# A nanobody against an N-acetyltransferase, side chain by side chain

The target, an N-acetyltransferase from the Bacteroidota/Chlorobiota group (possibly one domain of it): MIEQKKIELDFVVDALTNSIRNTISGDSFRTEVLRLTKNDLKQITKKNGWNFNWKTELENNIKEVYKLTIVGNPNIVQGLVSLTKNSDHVYMDLLENAPFNLGRNKLYEGVAGNLVAYACKISFQKGFEGYVSFTAKTQLIEHYQKSLNAINIGGQLMIINTLSANTLIDKYFKNE

The starting binder, a 112-residue nanobody: EVQLVESGGGLVQAGGSLRLSCVASGIEFGSMIPAWYRQPPGNERDWVATILRRVTYYADSVKGRFTVSRDNAKNTLYLQMNSLEPEDTATYYCWDKHRKIWGQGTLVTVSS

The site combined target strands bearing Ile153, Leu157 and Ile159 with loops bearing Asp88, His89, Glu129 and Tyr131. The nanobody met it mainly through CDR2, with further contacts from CDR1, CDR3 and the framework. Numbering runs sequentially along each chain and follows no antibody scheme.

Every structure and binding outcome here was predicted by a model, and none was measured. A script chose the mutations, and each mutant was built on and compared with the incumbent, the best design up to that point.

## Nonpolar contacts in CDR1 and CDR2

The model's verdict on Val55→Gln was impaired binding. This CDR2 valine had rested against the target's Asn86 and His89, and with glutamine no reliable complex emerged. A longer, polar side chain may have fitted that spot less well than compact valine.

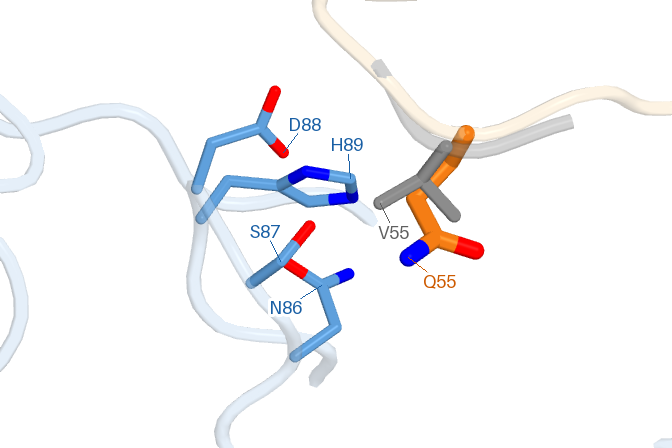
Val55→Gln near the target's Asn86 and His89, with the old side chain in gray, the new one in orange and target residues in blue. In every panel, a dashed line is a polar contact in that particular model; the discussion ignores those that don't recur across predictions.

Ile33→Val, in CDR1, pushed predicted binding downward. Isoleucine had touched the target's Ile153, and the mutant could not be placed with confidence. Valine is one carbon smaller, so it may have left that hydrophobic contact underfilled.

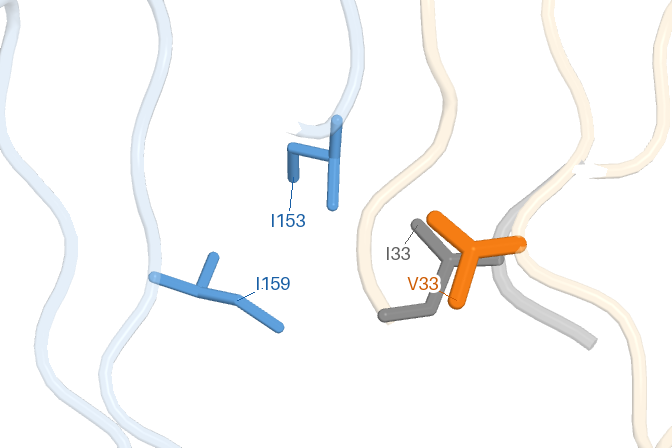
Ile33→Val beside the target's Ile153 and Ile159.

With Ile33→Val and Leu52→Phe made together, the binder was predicted to bind better. Val33 still reached the target's Ile153, and Phe52 in CDR2 kept leucine's partners: the target's His89, Tyr131, Ile153 and Ile159. Since Val33 alone had hurt, the gain probably came from phenylalanine or from the pairing, perhaps because a broad ring covered this aromatic and aliphatic patch more fully. The double mutant became the incumbent.

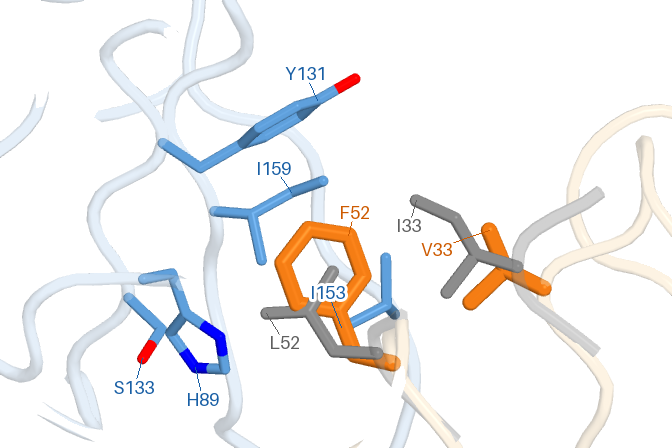
Leu52→Phe and Ile33→Val among the target's His89, Tyr131, Ile153 and Ile159.

## Along CDR2

For Thr50→Met with Arg54→Lys, the model returned severely impaired binding. Thr50 had sat against the target's Ile153 and hydrogen-bonded to its backbone, while Arg54 had bonded through its own backbone to the target's Asp88. Methionine lacks a hydroxyl, whereas lysine could in principle keep a backbone bond. That made position 50 the likelier cause, but the pair gave no dependable structure and the effects could not be separated.

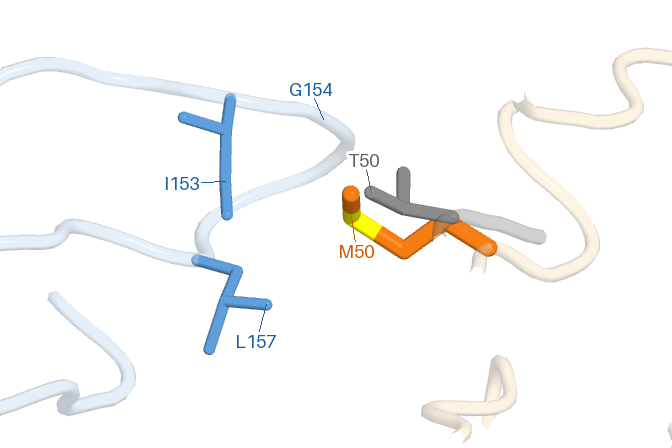
Thr50→Met near the target's Ile153, Gly154 and Leu157.

Val55→Lys moved predicted binding down. Lysine still touched the target's His89 but lost Asn86. The binder's Arg54 gained contact with the target's Asp88, while its Tyr57 stopped packing against the target's His89 and lost a hydrogen bond to Ser133. As with glutamine, a long polar chain seemed a poor substitute for valine.

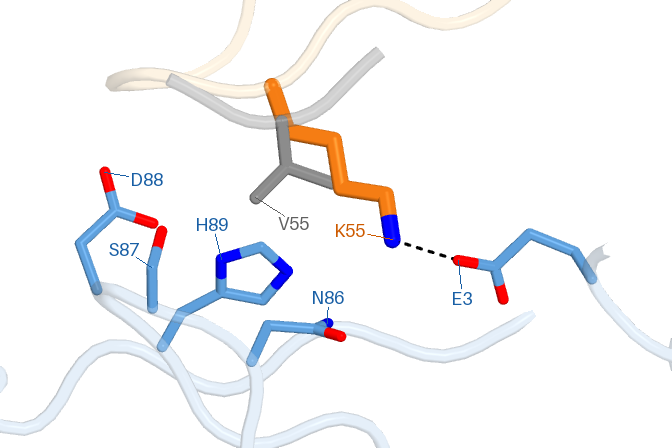
Val55→Lys beside the target's loop from Asn86 to His89.

Given Arg53→Pro and Val55→Gly, the binder was expected to bind far worse, and no credible pose was found. Arg53 had formed a salt bridge with the target's Glu129, bonded to the backbone of Asp88, and lain against Asp88 and Tyr131. The pair removed both that charged side chain and valine's packing surface. Proline and glycine could also have reshaped the loop, so the cause stayed open.

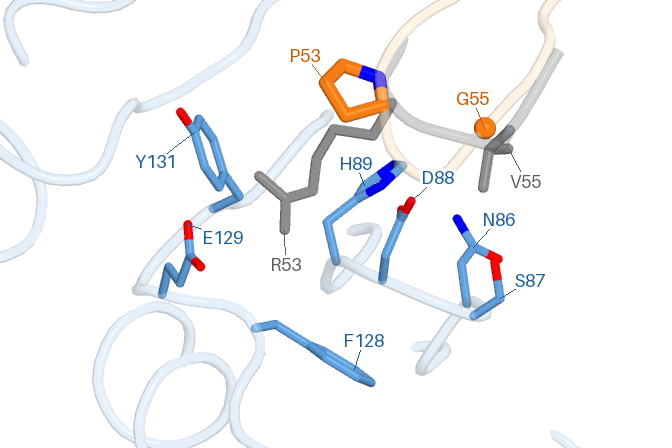
Arg53→Pro and Val55→Gly, overlaid on the incumbent's pose, near the target's Asp88, His89, Glu129 and Tyr131.

The prediction for Thr50→Ser with Phe52→Val was greatly impaired binding, without a trustworthy complex. Serine kept a hydroxyl but dropped threonine's methyl group, and valine was much smaller than the ring it replaced. Both original residues had touched the target's Ile153, so together the mutations plausibly stripped too much cover from it.

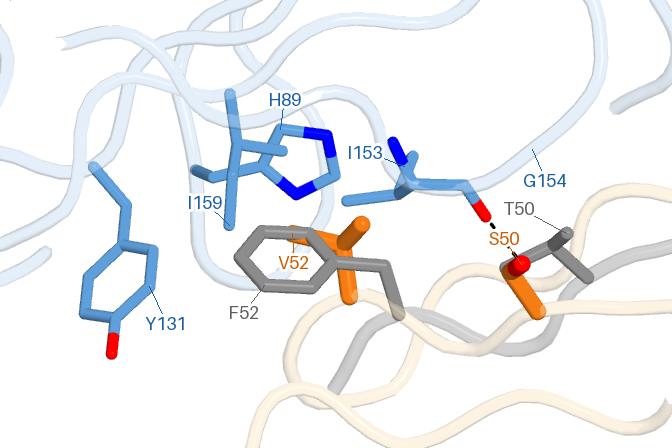
Phe52→Val and Thr50→Ser near the target's His89, Tyr131, Ile153 and Ile159.

## CDR2 around the target's Asp88 and His89

Tyr57→Asn drove predicted binding sharply downward. This CDR2 tyrosine had hydrogen-bonded to the target's His89 and Ser133 and packed against His89, Tyr91 and Leu157. Asparagine, which yielded no convincing pose, can form hydrogen bonds but probably lacked the reach and flat surface of a ring.

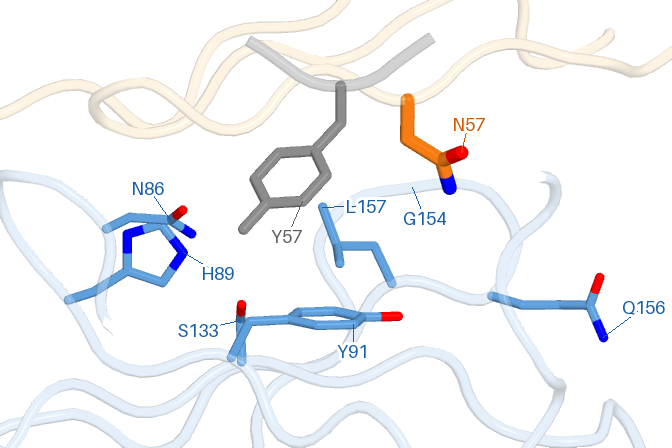
Tyr57→Asn near the target's His89, Tyr91, Ser133 and Leu157.

With Tyr57→Phe, the binder was also predicted to bind far worse, and its placement was uncertain. Only the hydroxyl had gone, and with it the side chain's means of bonding to the target's His89 and Ser133. In this incumbent, a ring without a polar group was apparently not enough.

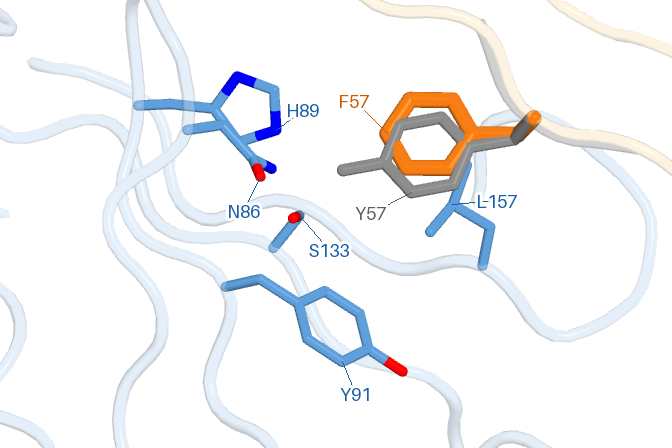
Tyr57→Phe, overlaid on the incumbent's pose, near the target's His89, Tyr91, Ser133 and Leu157.

The computed result for Arg53→Gly was badly impaired binding, with no well-defined complex. Glycine left nothing to pair with the target's Glu129 or to lie against Asp88 and Tyr131. It may also have loosened the loop.

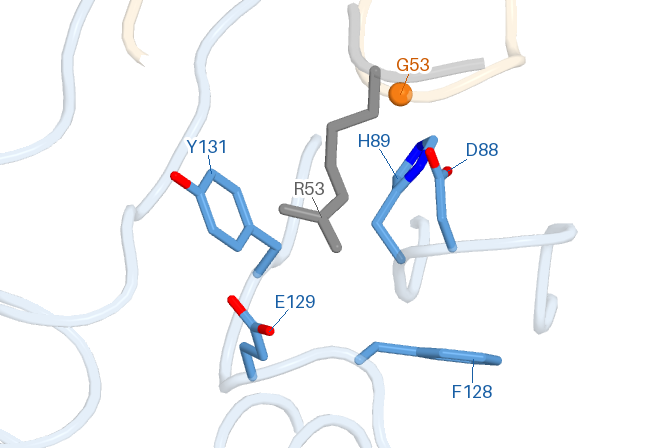
Arg53→Gly facing the target's Asp88, Glu129 and Tyr131.

Arg53→Ala likewise sent predicted binding far down and left the pose unresolved. Alanine does not add glycine's flexibility, so the two results together pointed to the missing arginine side chain. Its length and positive charge seemed well matched to the target's acidic Asp88 and Glu129.

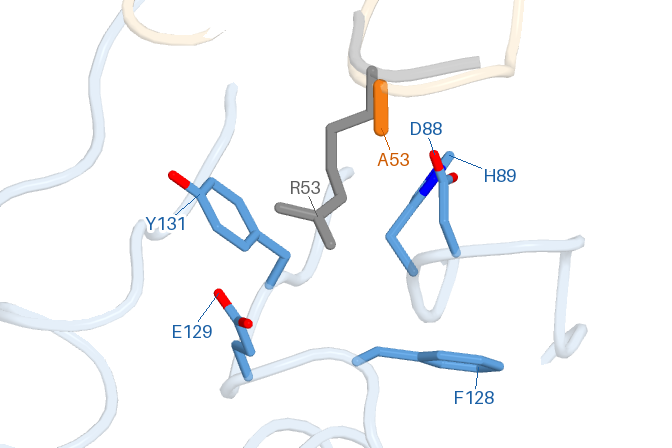
Arg53→Ala facing the target's Asp88, Glu129 and Tyr131.

Once Phe52→Pro was made, the binder was expected to bind much worse, and the model could not settle on a complex. Proline's small ring was unlikely to span the target's His89, Tyr131, Ile153 and Ile159 as phenylalanine had. Its constrained backbone may have distorted CDR2 as well.

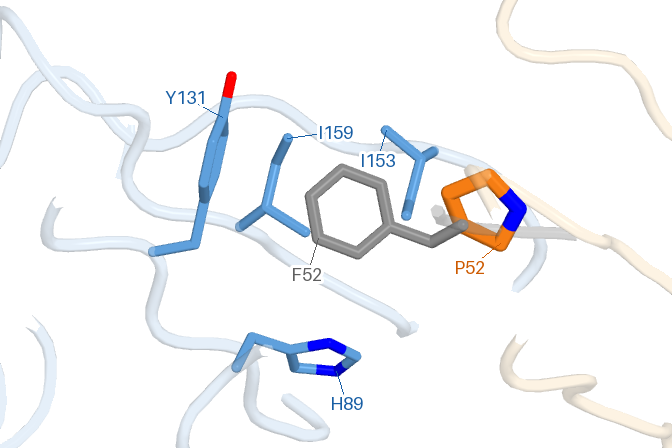
Phe52→Pro, overlaid on the incumbent's pose, near the target's His89, Tyr131, Ile153 and Ile159.

For Tyr57→Arg, the model reported heavily impaired binding and no reliable pose. Arginine offered reach and hydrogen-bond donors, but it replaced an aromatic ring with a flexible, charged chain. That was probably a poor match for the target's hydrophobic Leu157.

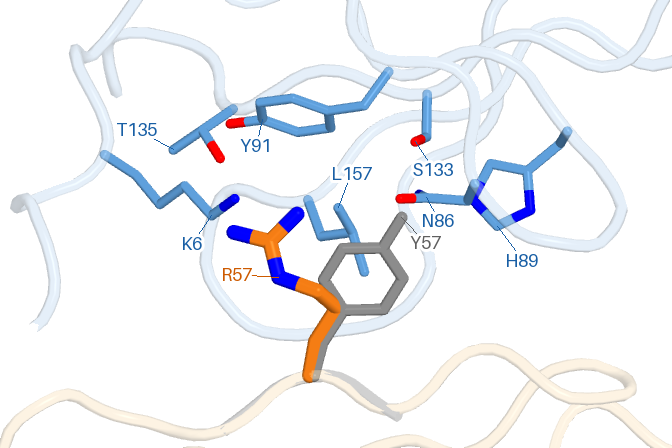
Tyr57→Arg near the target's His89, Tyr91, Ser133 and Leu157.

## CDR3, CDR2 and the target's strands

Lys97→His, in CDR3, pushed predicted binding strongly upward. Lysine had simply rested on the target's Ile151 and Asn152, whereas histidine hydrogen-bonded to the backbone of Asn152 and packed against Ile153. A compact ring with polar nitrogens seemed to suit a strand offering both an exposed backbone and a hydrophobic side chain.

Elsewhere, the binder's Arg54 gained contact with the target's Asp88, and its Tyr57 lost its hold on the target's His89 and Ser133. Those tyrosine bonds were evidently dispensable in this setting. The mutant became the incumbent, carrying Val33, Phe52 and His97.

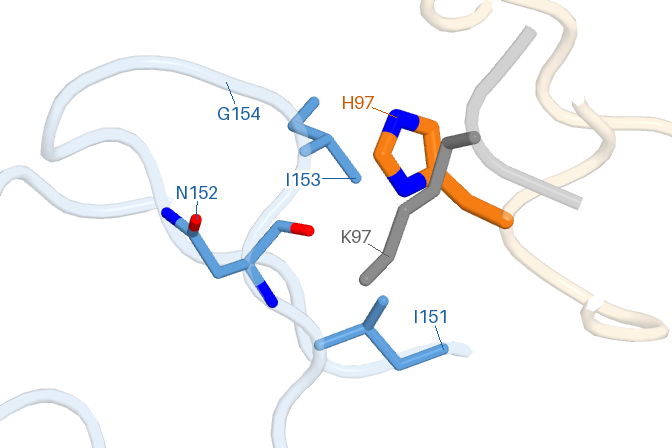
Lys97→His along the target's Ile151, Asn152 and Ile153.

With Thr50→Asp, the binder was predicted to bind far worse and had no credible pose. Threonine had supplied both packing against the target's Ile153 and a hydrogen bond to its backbone. Aspartate brought a negative charge to that hydrophobic residue and is normally unable to donate a side-chain hydrogen bond. Like methionine and serine, it lacked threonine's combination of hydroxyl and methyl.

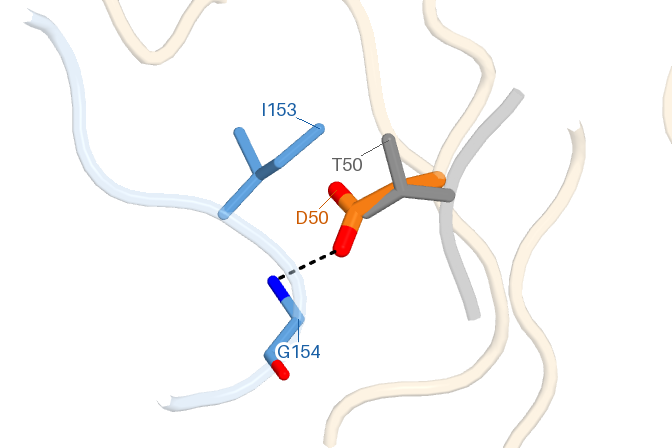
Thr50→Asp beside the target's Ile153 and Gly154.

The model's answer for Phe52→Leu was impaired binding. Leucine kept the target's His89, Tyr131 and Ile159 but no longer reached Ile153. The binder's Tyr57 regained its bond to the target's His89, while its Arg54 stopped packing against Asp88. This reversion isolated position 52 and supported the idea that the larger ring filled the patch better.

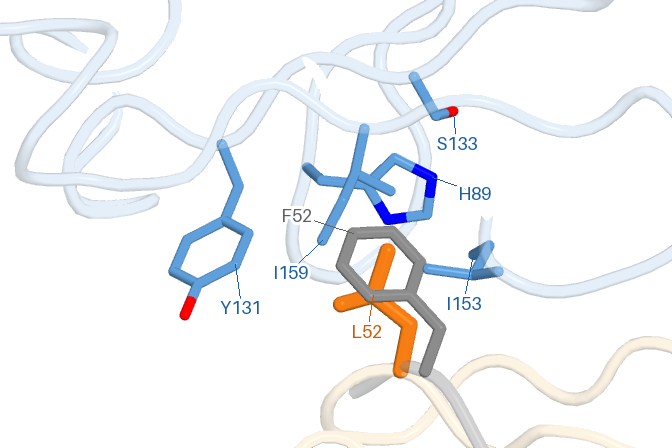
Phe52→Leu among the target's His89, Tyr131, Ile153 and Ile159.

Phe52→His with His98→Thr pulled predicted binding far downward, leaving no dependable complex. Position 52 received a smaller, more polar ring for a largely hydrophobic patch. In CDR3, His98 had touched the target's Tyr131 and hydrogen-bonded to Asn161, which the shorter threonine may not have reached. Either mutation could have been responsible.

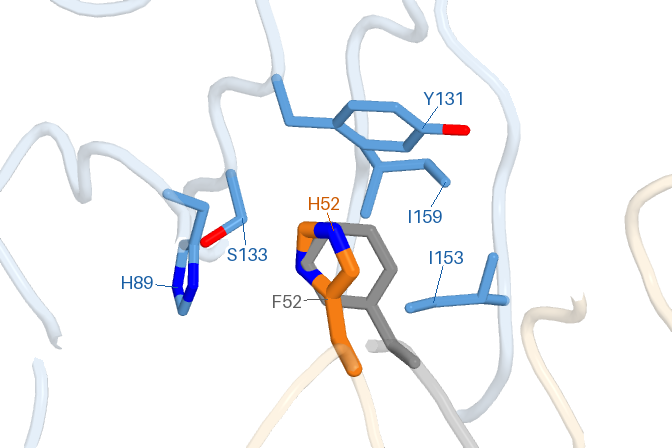
Phe52→His among the target's His89, Tyr131, Ile153 and Ile159.

Given Tyr57→His, the binder was predicted to bind better. In this incumbent, tyrosine's only remaining partner had been the target's Leu157. Histidine kept that contact, added packing against Gly154 and hydrogen-bonded to its backbone. Like tyrosine, it combined an aromatic ring with a polar group, which asparagine, phenylalanine and arginine did not, although those had been tried before His97 arrived. The mutation was kept.

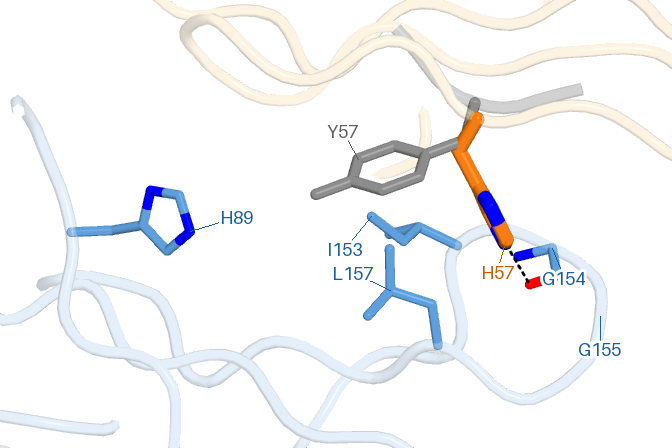
Tyr57→His near the target's Gly154 and Leu157.

## What the target wants

The best design overall carried Ile33→Val, Leu52→Phe, Tyr57→His and Lys97→His. It had a confidently modelled interface and was predicted to bind far better than the starting nanobody.

Its sequence: EVQLVESGGGLVQAGGSLRLSCVASGIEFGSMVPAWYRQPPGNERDWVATIFRRVTHYADSVKGRFTVSRDNAKNTLYLQMNSLEPEDTATYYCWDHHRKIWGQGTLVTVSS

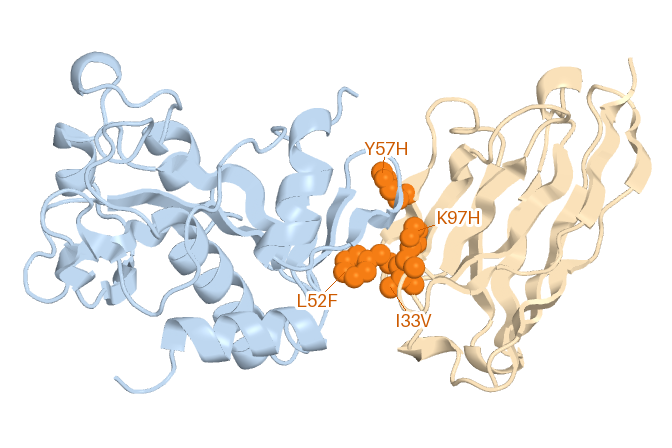
The final complex, with the target in pale blue, the binder in pale orange and the side chains that differ from the start as orange spheres.

The predictions favored close packing around the target's Ile153, which the binder's Val33, Thr50, Phe52 and His97 all touched. Position 52 did best with a large hydrophobic ring, and position 50 with small, hydroxyl-bearing threonine. Val33 was carried along with Phe52 and never shown to help by itself.

They also favored hydrogen bonds to the target's backbone, from His97 to Asn152, Thr50 to Ile153 and His57 to Gly154. At binder positions 57 and 97, histidine provided that bond and a packing surface together. On the loop side, the model preferred arginine at binder position 53, which ended in salt bridges with both Asp88 and Glu129 of the target. The binder's Trp47, Arg54 and His98 also made contacts but were never tested alone.

The predictions argued against shrinking the binder's Phe52 or Arg53, putting a negative charge at 50, or placing long polar chains at 55, even though Val55 made no contact in the final model. At 57, they disfavored side chains missing either an aromatic ring or a hydrogen-bonding group.